# Antibody Fv replacements against a Microvirga cold-shock protein

Target, a Microvirga cold-shock protein or one domain of it: MMTDKVKSYDEAEGFGFIQPDDAGQDVFVNAIAVERAGLSDLVAGQMASFDTFIDRRSGMIAIHDVEAA

Starting Fv: VH: QVQLVQSGAEVKKPGASVKVSCKASGYTDTVHKIHWVRQAPGQGLEWMGYILPDFGMIEYNQKFKDRVTMTRDTSTSTVYMELSSLRSEDTAVYYCARPFSLENPEPYWGQGTLVTVSS VL: DVVMTQSPLSLPVTLGQPASISCRSSQSLLKSNGKRFLHWFQQRPGQSPRRLIYKVSDRDSGVPDRFSGSGSGTDFTLKISRVEAEDVGVYYCSQSNPYTLTFGGGTKVEIK

Predicted complex (target, then binder):
């Protein structure tokens, strides 16, 4: 579990990003992960706790589980 | 002002493929889905899928999954939709669009590309 | 899959009179945060569609206030309080979610 700041989330499009503390790649979050956490959205600037994996389709670092911190 | 400009009309025979382009003027860092929607003559709008160009993420309508391929060229701010194994019922105007963003700039559609499939 | 059903298919109207278009979804569009991603598009003859209303009742910039939207979890209405000549065209409801986008069959509005 990592904790970092939500960079953006577009509820209508169903995706967003969490800003890493370091110079690392932004972490992609989709609506599946947000809905699994019992949320309907994330708010820019909000702290969130999450686990990551590499999405084989896109090659991106993506979130499996997320929760509002 | 951002615009989506599509390639010109195409005439194809059954069994061929067509590749329609959609170029965004004023390509930006803002991440947006580009949707493809088609409209057969006298018919309604039918969603085909989307691409998230900056990341190459794609979802297809299951109806088209085996025949549609969406790609991008980020250096030219262009996305492509290719439909293979064309049939006469694929005759339609094909639109690219950003119809659902809640951000500024405003939602907008390309001008449409007529694809005619005839023997 | 969410199916969107519009009625009527054709709506002849008199200039200056109200018009009402119905849209029904096969399942509730109500999200846990109370929002509903139900949208209305206008397609004038020979033009690309444009969005008029999003999230049931929010008008896009430049859309006249004679257009209004309302609805429940499954039943939605677009109203034009006084139809003008420029309102001729086909109107589509649509629902969106992160995975799919579905359109209603369309309602053709024309001046009689």
């Amino acid at each position: 579990m990592m904790t970092d700041k939500v960079k953006s989330y577009d509820e209508a499009e169903g995706f967003g990003f969490i800003q890493p503390d370091d110079a690392g790649q932004d972490v992609f979050v989709n609506a599946i992960a947000v809905e699994r956490a019992g949320l309907s959205d994330l708010v820019a600037g909000q702290m969130a706790s999450f686990d990551t994996f590499i999405d084989r389709r896109s090659g991106m670092i993506a979130i499996h589980d997320v929760e509002a911190a | 002002q951002v615009q989506l400009v599509q390639s010109g009309a195409e005439v194809k025979k059954p069994g061929a493929s067509v590749k329609v382009s959609c170029k965004a003027s004023g390509y930006t860092d803002t991440v947006h889905k580009i949707h493809w929607v088609r409209q057969a003559p006298g018919q309604g709008l039918e969603w085909m899928g989307y691409i998230l160009p900056d990341f190459g993420m794609i979802e297809y309508n299951q109806k088209f999954k085996d025949r549609v391929t969406m790609t991008r060229d980020t250096s030219t701010s262009t996305v492509y939709m290719e439909l293979s194994s064309l049939r006469s019922e694929d005759t339609a105007v094909y639109y690219c669009a950003r119809p659902f963003s809640l951000e500024n700039p405003e939602p907008y559609w390309g001008q449409g590309t007529l694809v005619t499939v005839s023997s | 899959d969410v199916v969107m059903t519009q009625s009527p298919l054709s709506l002849p109207v008199t200039l200056g009179q109200p018009a009402s278009i119905s849209c029904r979804s096969s399942q509730s569009l109500l999200k846990s945060n109370g929002k509903r991603f139900l949208h209305w598009f206008q397609q004038r003859p020979g033009q690309s569609p444009r969005r008029l209303i999003y999230k049931v009742s929010d008008r896009d910039s430049g859309v006249p206030d004679r257009f209004s939207g309302s609805g429940s979890g499954t039943d939605f209405t677009l109203k034009i309080s006084r139809v003008e000549a420029e309102d001729v065209g086909v109107y589509y409801c649509s629902q969106s979610n992160p995975y799919t986008l579905t359109f209603g069959g369309g309602t053709k509005v024309e001046i009689k």

The site spans an aromatic strand surface (Phe15, Phe17, Phe28 and nearby Met60), an acidic stretch from Asp10 to Glu13, a helix bearing Ala31, Ile32 and Glu35, and loops containing Ser40, Asp41 and Arg57. Initially, the heavy chain covers the aromatic surface, the light chain reaches the helix, and both meet the acidic stretch.

All structures and outcomes here come from computation, not measurement. Binder residues are labelled heavy or light and numbered sequentially along each chain. Each mutant is made from the incumbent, the best design so far, and compared with it.

## Heavy Val31Ile, light Lys35Arg

Heavy Val31 rests on target Phe15 and Phe17, and light Lys35 forms a salt bridge with target Glu11. Replacing them with Ile and Arg leaves the predicted stability of the complex about the same, so the incumbent stays. Ile keeps both aromatic contacts, and Arg bridges target Asp41 as well as Glu11. Both preserve the original chemistry, which probably explains the tie.

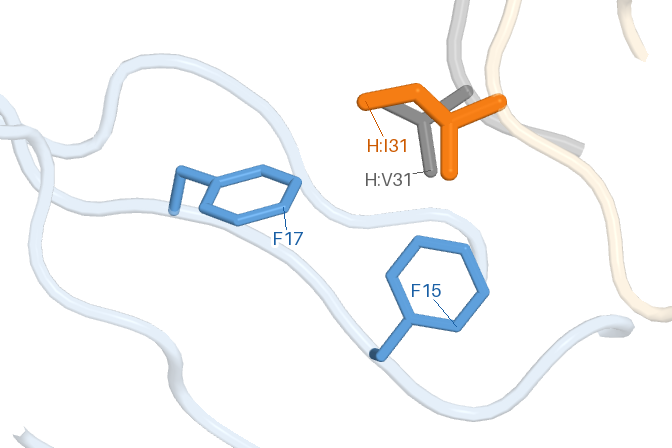
Heavy Val31Ile beside target Phe15 and Phe17, with the old side chain gray, the new one orange and target residues blue. The close-ups each come from a single predicted structure, whose polar contacts are dashed; the description keeps to bonds found in a majority of the models.

## Heavy Val31Leu and His32Arg

Heavy Val31 becomes Leu, while heavy His32, which grazes target Glu13, becomes Arg. Predicted binding is weaker than the incumbent's. The mutant has no reliable pose, so its contacts are unknown. Leu branches differently from Val or Ile and may fit the target's rings less well, but Arg could also be responsible.

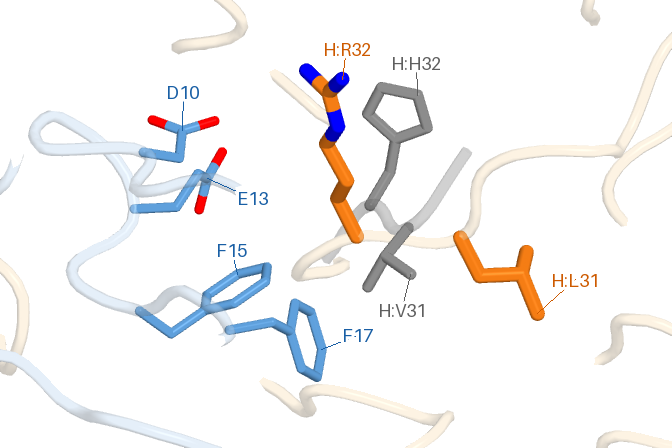
Heavy Val31Leu and His32Arg with target Asp10, Glu13, Phe15 and Phe17.

## Heavy Ile58Leu and Pro107Asp, light Asn33Lys

Heavy Ile58 brushes target Arg57, heavy Pro107 has no lasting contact, and light Asn33 hydrogen-bonds to target Glu11 and Ser40. With Leu, Asp and Lys in their places, we expect binding on par with the incumbent, which is retained. None of the new residues holds a contact, and light Tyr99 stops packing against target Ile32. The contacts do not explain why these losses are tolerated.

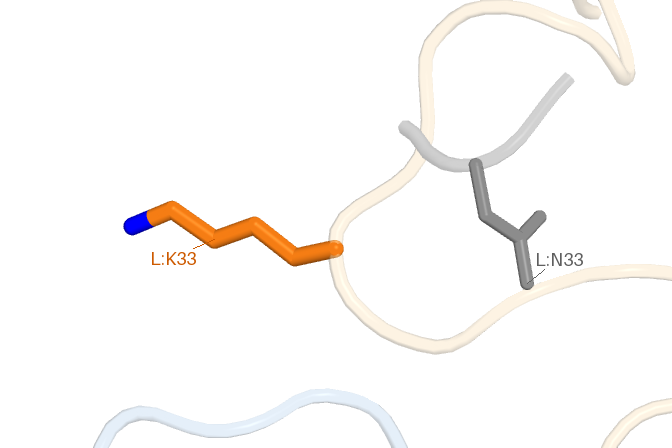
Light Asn33Lys, with the old binder laid onto the new pose and no target residue close enough to draw.

## Light Phe37Tyr, Pro98Ile and Tyr99Phe

Light Phe37 lies against target Glu11 and Ala12, and light Pro98 against target Gly14 and Ala31. Light Tyr99 packs against target Ile32 and hydrogen-bonds to its backbone. When they become Tyr, Ile and Phe, predicted binding suffers, and no dependable pose emerges. Losing the rigid proline or the hydroxyl at light 99 could loosen the hold on the helix, though the replacements cannot be separated.

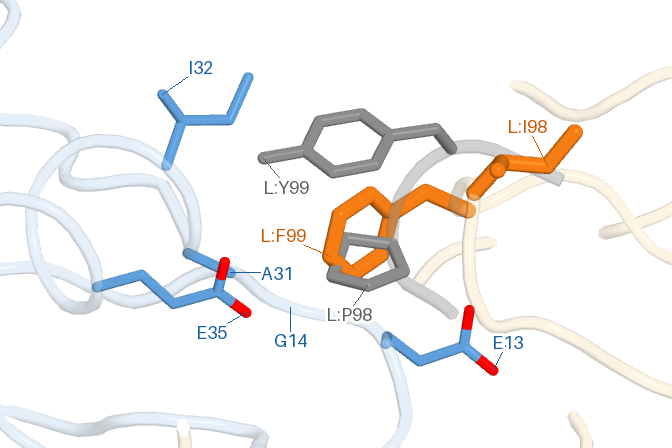
Light Tyr99Phe and Pro98Ile with target Glu13, Gly14, Ala31, Ile32 and Glu35.

## Heavy Leu52Thr, light Tyr99Leu

Heavy Leu52, which touches target Phe15 and Phe28, becomes Thr, and light Tyr99 at the target helix becomes Leu. Computed binding strength is lower than the incumbent's, and the pose is uncertain. Thr offers the rings less nonpolar surface, and Leu lacks a side-chain hydrogen-bonding group. Either could account for the decline.

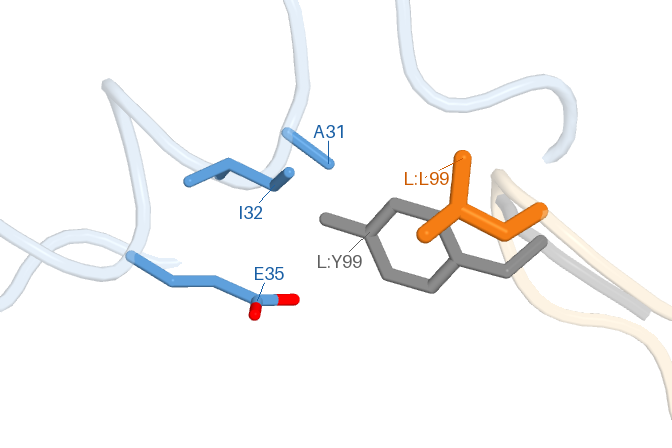
Light Tyr99Leu, laid onto the incumbent's pose, with target Ala31, Ile32 and Glu35.

## Heavy Glu59Val, light Asn33Asp

Heavy Glu59 has no persistent contact, whereas light Asn33 bonds to target Glu11 and Ser40. Their replacement by Val and Asp is predicted to destabilize the complex. No trustworthy pose results. Asp would put a negative charge near target Glu11 and Asp41, a plausible but unisolated cause.

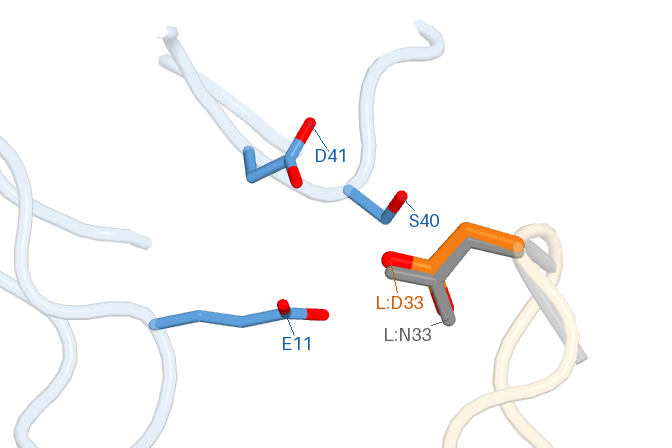
Light Asn33Asp, laid onto the incumbent's pose, with target Glu11, Ser40 and Asp41.

## Light Ser32Trp, Asn33Tyr and Phe37Met

Light Ser32 skims target Ser40, light Asn33 bonds to it and to target Glu11, and light Phe37 covers target Glu11 and Ala12. The mutant with Trp, Tyr and Met is weaker than the incumbent in the prediction. Its placement is unresolved. The added rings may crowd this polar edge, while Met removes a flat packing surface.

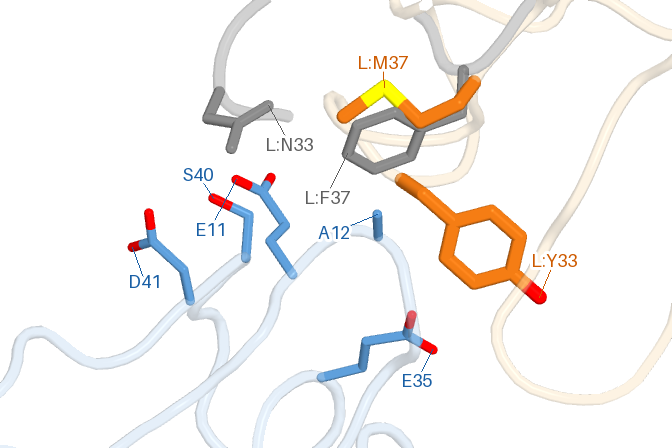
Light Asn33Tyr and Phe37Met, laid onto the incumbent's pose, with target Glu11, Ala12, Glu35, Ser40 and Asp41.

## Heavy Ile58Val and Leu102Ser, light Phe37Tyr

Heavy Ile58 lightly touches target Arg57, while heavy Leu102 and light Phe37 both contact target Ala12. With Val, Ser and Tyr respectively, we expect weaker binding than the incumbent's. Again the pose is unreliable. Both mutants containing light Tyr37 decline, which casts suspicion on its hydroxyl, although neither tests it alone.

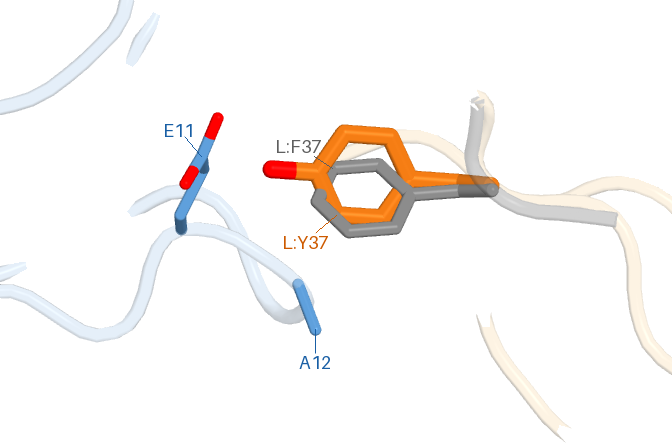
Light Phe37Tyr, laid onto the incumbent's pose, with target Glu11 and Ala12.

## Heavy Pro99Leu and Leu102Glu

Heavy Pro99, which has no sustained contact, becomes Leu, and heavy Leu102, against target Ala12, becomes Glu. Predicted binding improves, and the mutant becomes the incumbent.

Heavy Glu102 packs against target Asp10 and hydrogen-bonds to it through the backbone, despite lying near the like charge of target Glu11. Light Lys31 gains a salt bridge to that glutamate, while heavy Lys33 loses its packing on target Phe15. Heavy Leu99 makes no steady contact, but removing proline may let CDR-H3 settle differently. The gain belongs to the pair.

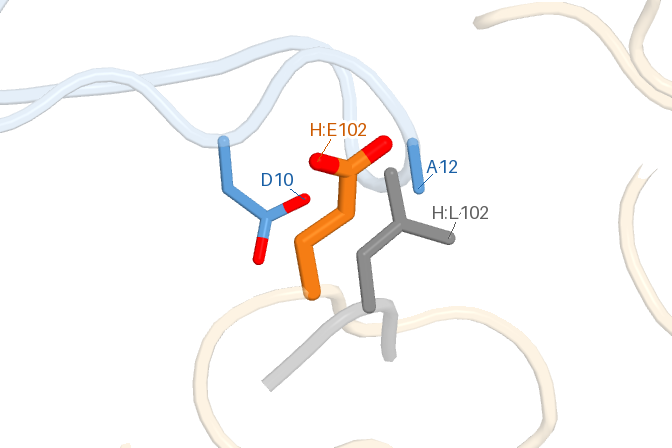
Heavy Leu102Glu with target Asp10 and Ala12.

## Heavy Thr28Asp, His32Arg and Phe55Met

Heavy Thr28 holds no contact, heavy His32 now hydrogen-bonds to target Glu13, and heavy Phe55 covers target Phe17, Phe28 and Met60. With Asp, Arg and Met, modelled binding strength is level with the incumbent's, and nothing is carried forward. Asp remains unengaged, Arg forms a salt bridge with target Glu13, and Met keeps target Phe28 and Met60 but releases Phe17. The new bridge and the lost packing may offset each other.

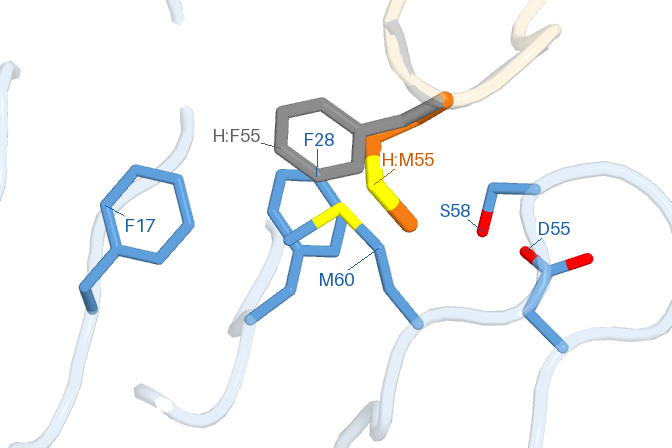
Heavy Phe55Met with target Phe17, Phe28, Asp55, Ser58 and Met60.

## Heavy Asp54Leu and Phe55Met, light Tyr99His

Heavy Asp54 lacks a steady partner, and heavy Phe55 spans target Phe17, Phe28 and Met60. Light Tyr99 now contacts target Ile32 and hydrogen-bonds to target Glu35. Replacement by Leu, Met and His is predicted to stabilize the complex, and all three enter the incumbent.

Heavy Leu54 takes over target Phe17 and also touches Met60. Heavy Met55 packs against target Phe28, Asp55, Ser58 and Met60, with a backbone hydrogen bond to Arg57. Light His99 preserves the bond to target Glu35. Since Met55 also appeared in a tie, its value may depend on Leu54 covering the ring it vacates, though His99 may contribute too.

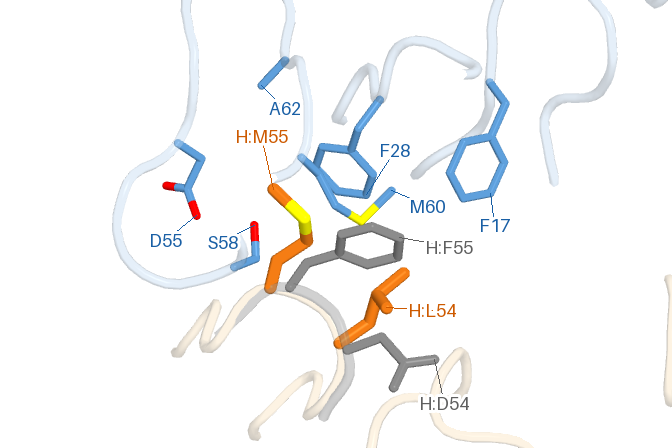
Heavy Phe55Met and Asp54Leu with target Phe17, Phe28, Asp55, Ser58, Met60 and Ala62.

## Heavy Lys33His, light Asn33Arg

Heavy Lys33, hydrogen-bonded to target Glu13, becomes His. Light Asn33, now bonded to target Glu11 and Asp41, becomes Arg. Against the incumbent, predicted binding is weaker.

His still bonds to target Glu13 and adds packing on Phe15, but Arg only rests against target Gly38. Heavy His32 and Ser101 lose their hydrogen bonds to target Glu13 and Asp10 respectively, although light Lys35 gains a bridge to target Asp41. Disruption of the polar network along the acidic stretch is a likely cost.

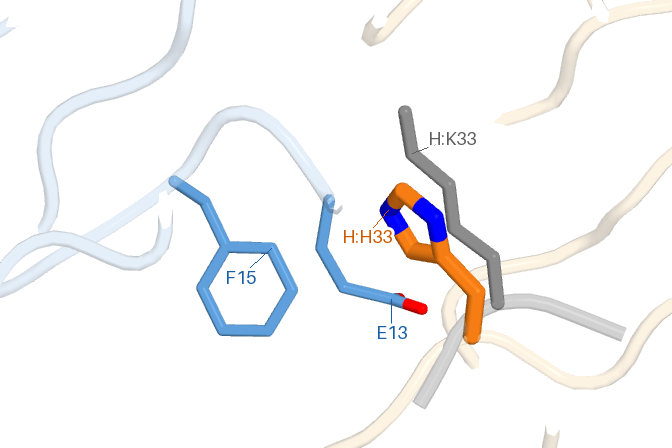
Heavy Lys33His with target Glu13 and Phe15.

## Heavy Val31Asn and Gly56Asp

Heavy Val31 now touches only target Phe15, and heavy Gly56 makes a backbone hydrogen bond with target Arg57. With Asn and Asp, we expect stronger binding, and this mutant takes over as incumbent. Asn keeps the Phe15 contact. Asp retains the backbone bond and adds packing and a salt bridge with target Arg57. That charge pairing is the likeliest benefit, though it is not isolated. Meanwhile, heavy His32 loses its bond to target Glu13, and heavy Glu102 nears the like charge of target Asp10.

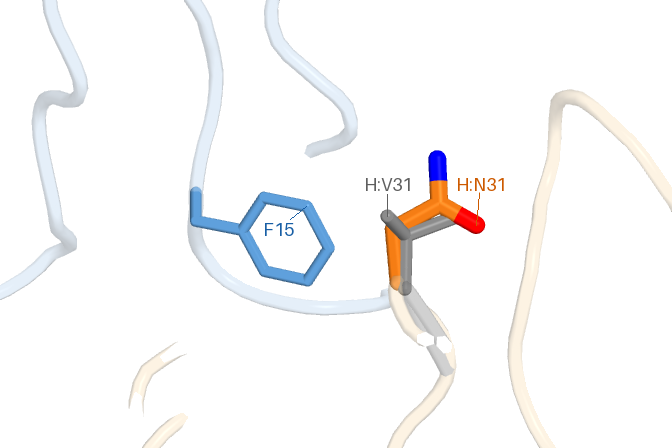
Heavy Val31Asn with target Phe15.

## Light Lys31Arg and Asn97Thr

Light Lys31, salt-bridged to target Glu11, becomes Arg, and light Asn97, without a lasting contact, becomes Thr. Predicted binding is essentially unaffected, so the incumbent stands. Arg keeps the bridge and adds packing, Thr remains unengaged, and light Ser32 gains a hydrogen bond to target Ser40. Either positive side chain appears adequate here.

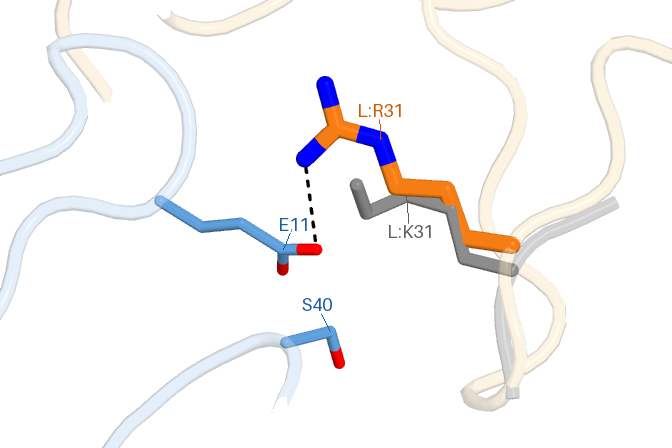
Light Lys31Arg with target Glu11 and Ser40.

## Heavy Asn31Thr, light Tyr54Ile

Heavy Asn31 packs against target Phe15, and light Tyr54, a framework residue, grazes target Ala12. With Thr and Ile, computed binding strength falls below the incumbent's. Thr scarcely reaches Phe15, and Ile has no steady contact. Thinner packing at either position may explain the loss.

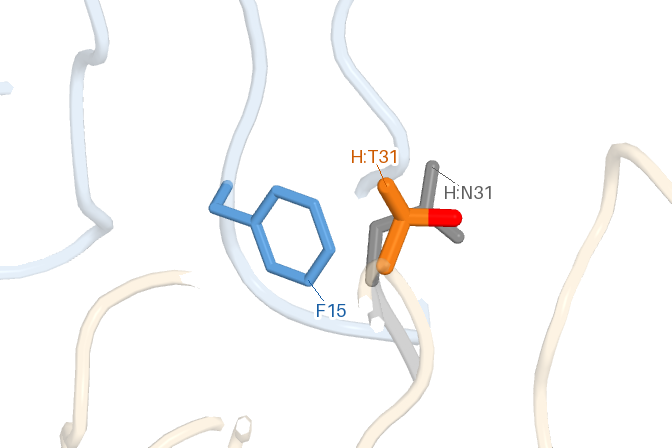
Heavy Asn31Thr with target Phe15.

## Heavy Asn31Leu and Glu103Asp, light Arg36Thr

Heavy Asn31 touches target Phe15, heavy Glu103 has a backbone hydrogen bond with target Asp10, and light Arg36 has no regular partner. Replacement by Leu, Asp and Thr destabilizes the modelled complex. Leu shifts to target Phe17, and Thr makes no steady contact. Asp loses the backbone bond while staying near the negative charge of Asp10. Giving up that bond and the Phe15 contact may both matter.

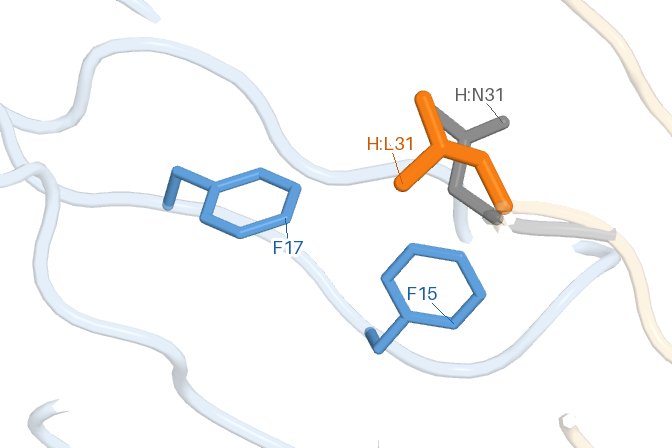
Heavy Asn31Leu with target Phe15 and Phe17.

## Heavy Glu102Lys and Glu103Asp, light Pro98Ser

Heavy Glu102 and Glu103 form backbone hydrogen bonds with target Asp10 despite their like charge, and light Pro98 rests on target Gly14 and Ala31. The mutant with Lys, Asp and Ser is predicted to bind far more weakly than the incumbent.

Lys keeps the backbone bond and packs against Asp10, but forms no salt bridge. Asp and Ser lose steady contact altogether. These losses probably outweigh any relief of repulsion, along with new contacts from light Ser32 to target Ser40 and light Tyr54 to target Ala12.

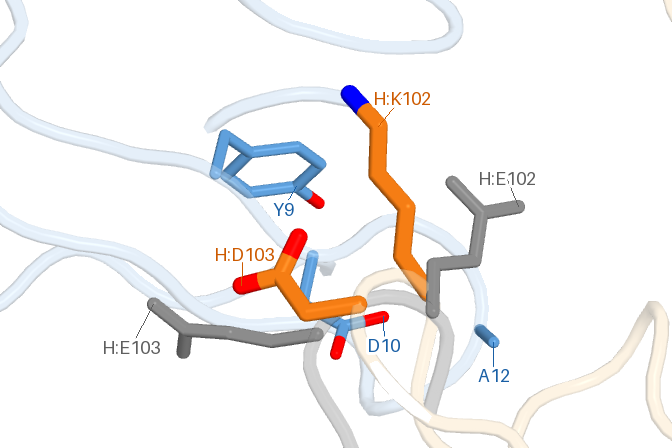
Heavy Glu102Lys and Glu103Asp with target Tyr9, Asp10 and Ala12.

## Heavy Met55Thr, Asp56Trp and Ser101Tyr

Heavy Met55 contacts target Phe28, Asp55, Ser58 and Met60, heavy Asp56 pairs with target Arg57, and heavy Ser101 hydrogen-bonds to target Asp10 and packs against Glu13. With Thr, Trp and Tyr, we expect weaker binding than the incumbent's.

Thr retains only target Phe28 and Met60. Trp lies against target Arg57 and Ser58 without the salt bridge or backbone bond, and Tyr merely brushes target Asp10 and Glu13. Heavy Arg72 also loses its bond to the target Arg57 backbone. Added bulk appears a poor substitute for these polar interactions.

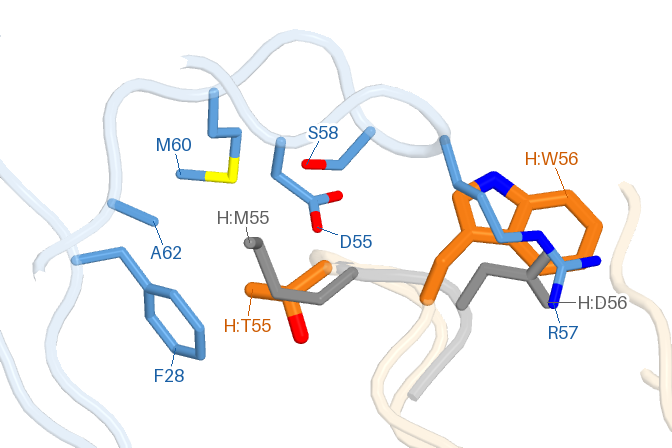
Heavy Met55Thr and Asp56Trp with target Phe28, Asp55, Arg57, Ser58, Met60 and Ala62.

## The best design and the target's preferences

Best design: VH: QVQLVQSGAEVKKPGASVKVSCKASGYTDTNHKIHWVRQAPGQGLEWMGYILPLMDMIEYNQKFKDRVTMTRDTSTSTVYMELSSLRSEDTAVYYCARLFSEENPEPYWGQGTLVTVSS VL: DVVMTQSPLSLPVTLGQPASISCRSSQSLLKSNGKRFLHWFQQRPGQSPRRLIYKVSDRDSGVPDRFSGSGSGTDFTLKISRVEAEDVGVYYCSQSNPHTLTFGGGTKVEIK

It carries heavy Val31Asn, Asp54Leu, Phe55Met, Gly56Asp, Pro99Leu and Leu102Glu, plus light Tyr99His. Its predicted binding is far better than the starting design's, and its interface is modelled with moderate confidence.

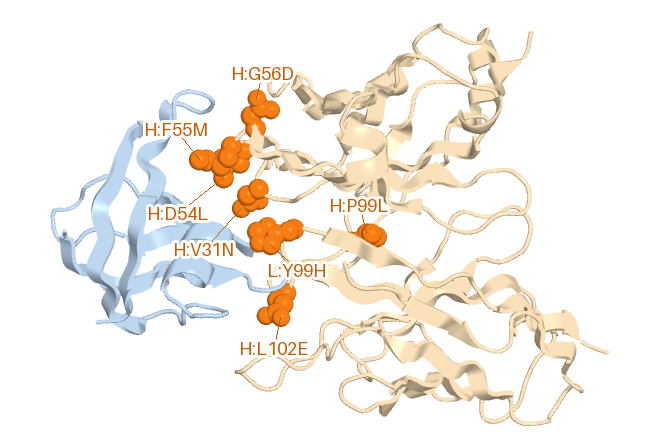
The final complex, with the target pale blue, the binder pale orange and side chains that differ from the start as orange spheres.

Because replacements were tested in groups, individual preferences remain inferences. Over the target's aromatic surface, the predictions favor nonpolar side chains at heavy Leu52, Leu54, Met55 and Met57, with heavy Asn31 against target Phe15. Beside target Arg57, they favor an acid at heavy 56, supported by heavy Arg72.

Along the acidic stretch, they favor Lys or Arg at light 31 and 35, the neutral amide of light Asn33, packing by light Phe37, and heavy Lys33 at target Glu13. Hydrogen bonds from heavy Ser101, Glu102 and Glu103 to target Asp10 appear to matter more than charge matching. At the helix, they favor light Pro98 and a hydrogen-bonding ring, such as His, at light 99.

The predictions argue against shortening heavy Leu52 or Glu103, placing Leu at heavy 31, or putting bulky aromatics at heavy 56 and 101. On the light chain, they discourage an acid or large ring at 33, replacing Phe37 or Pro98, and a purely nonpolar residue at 99.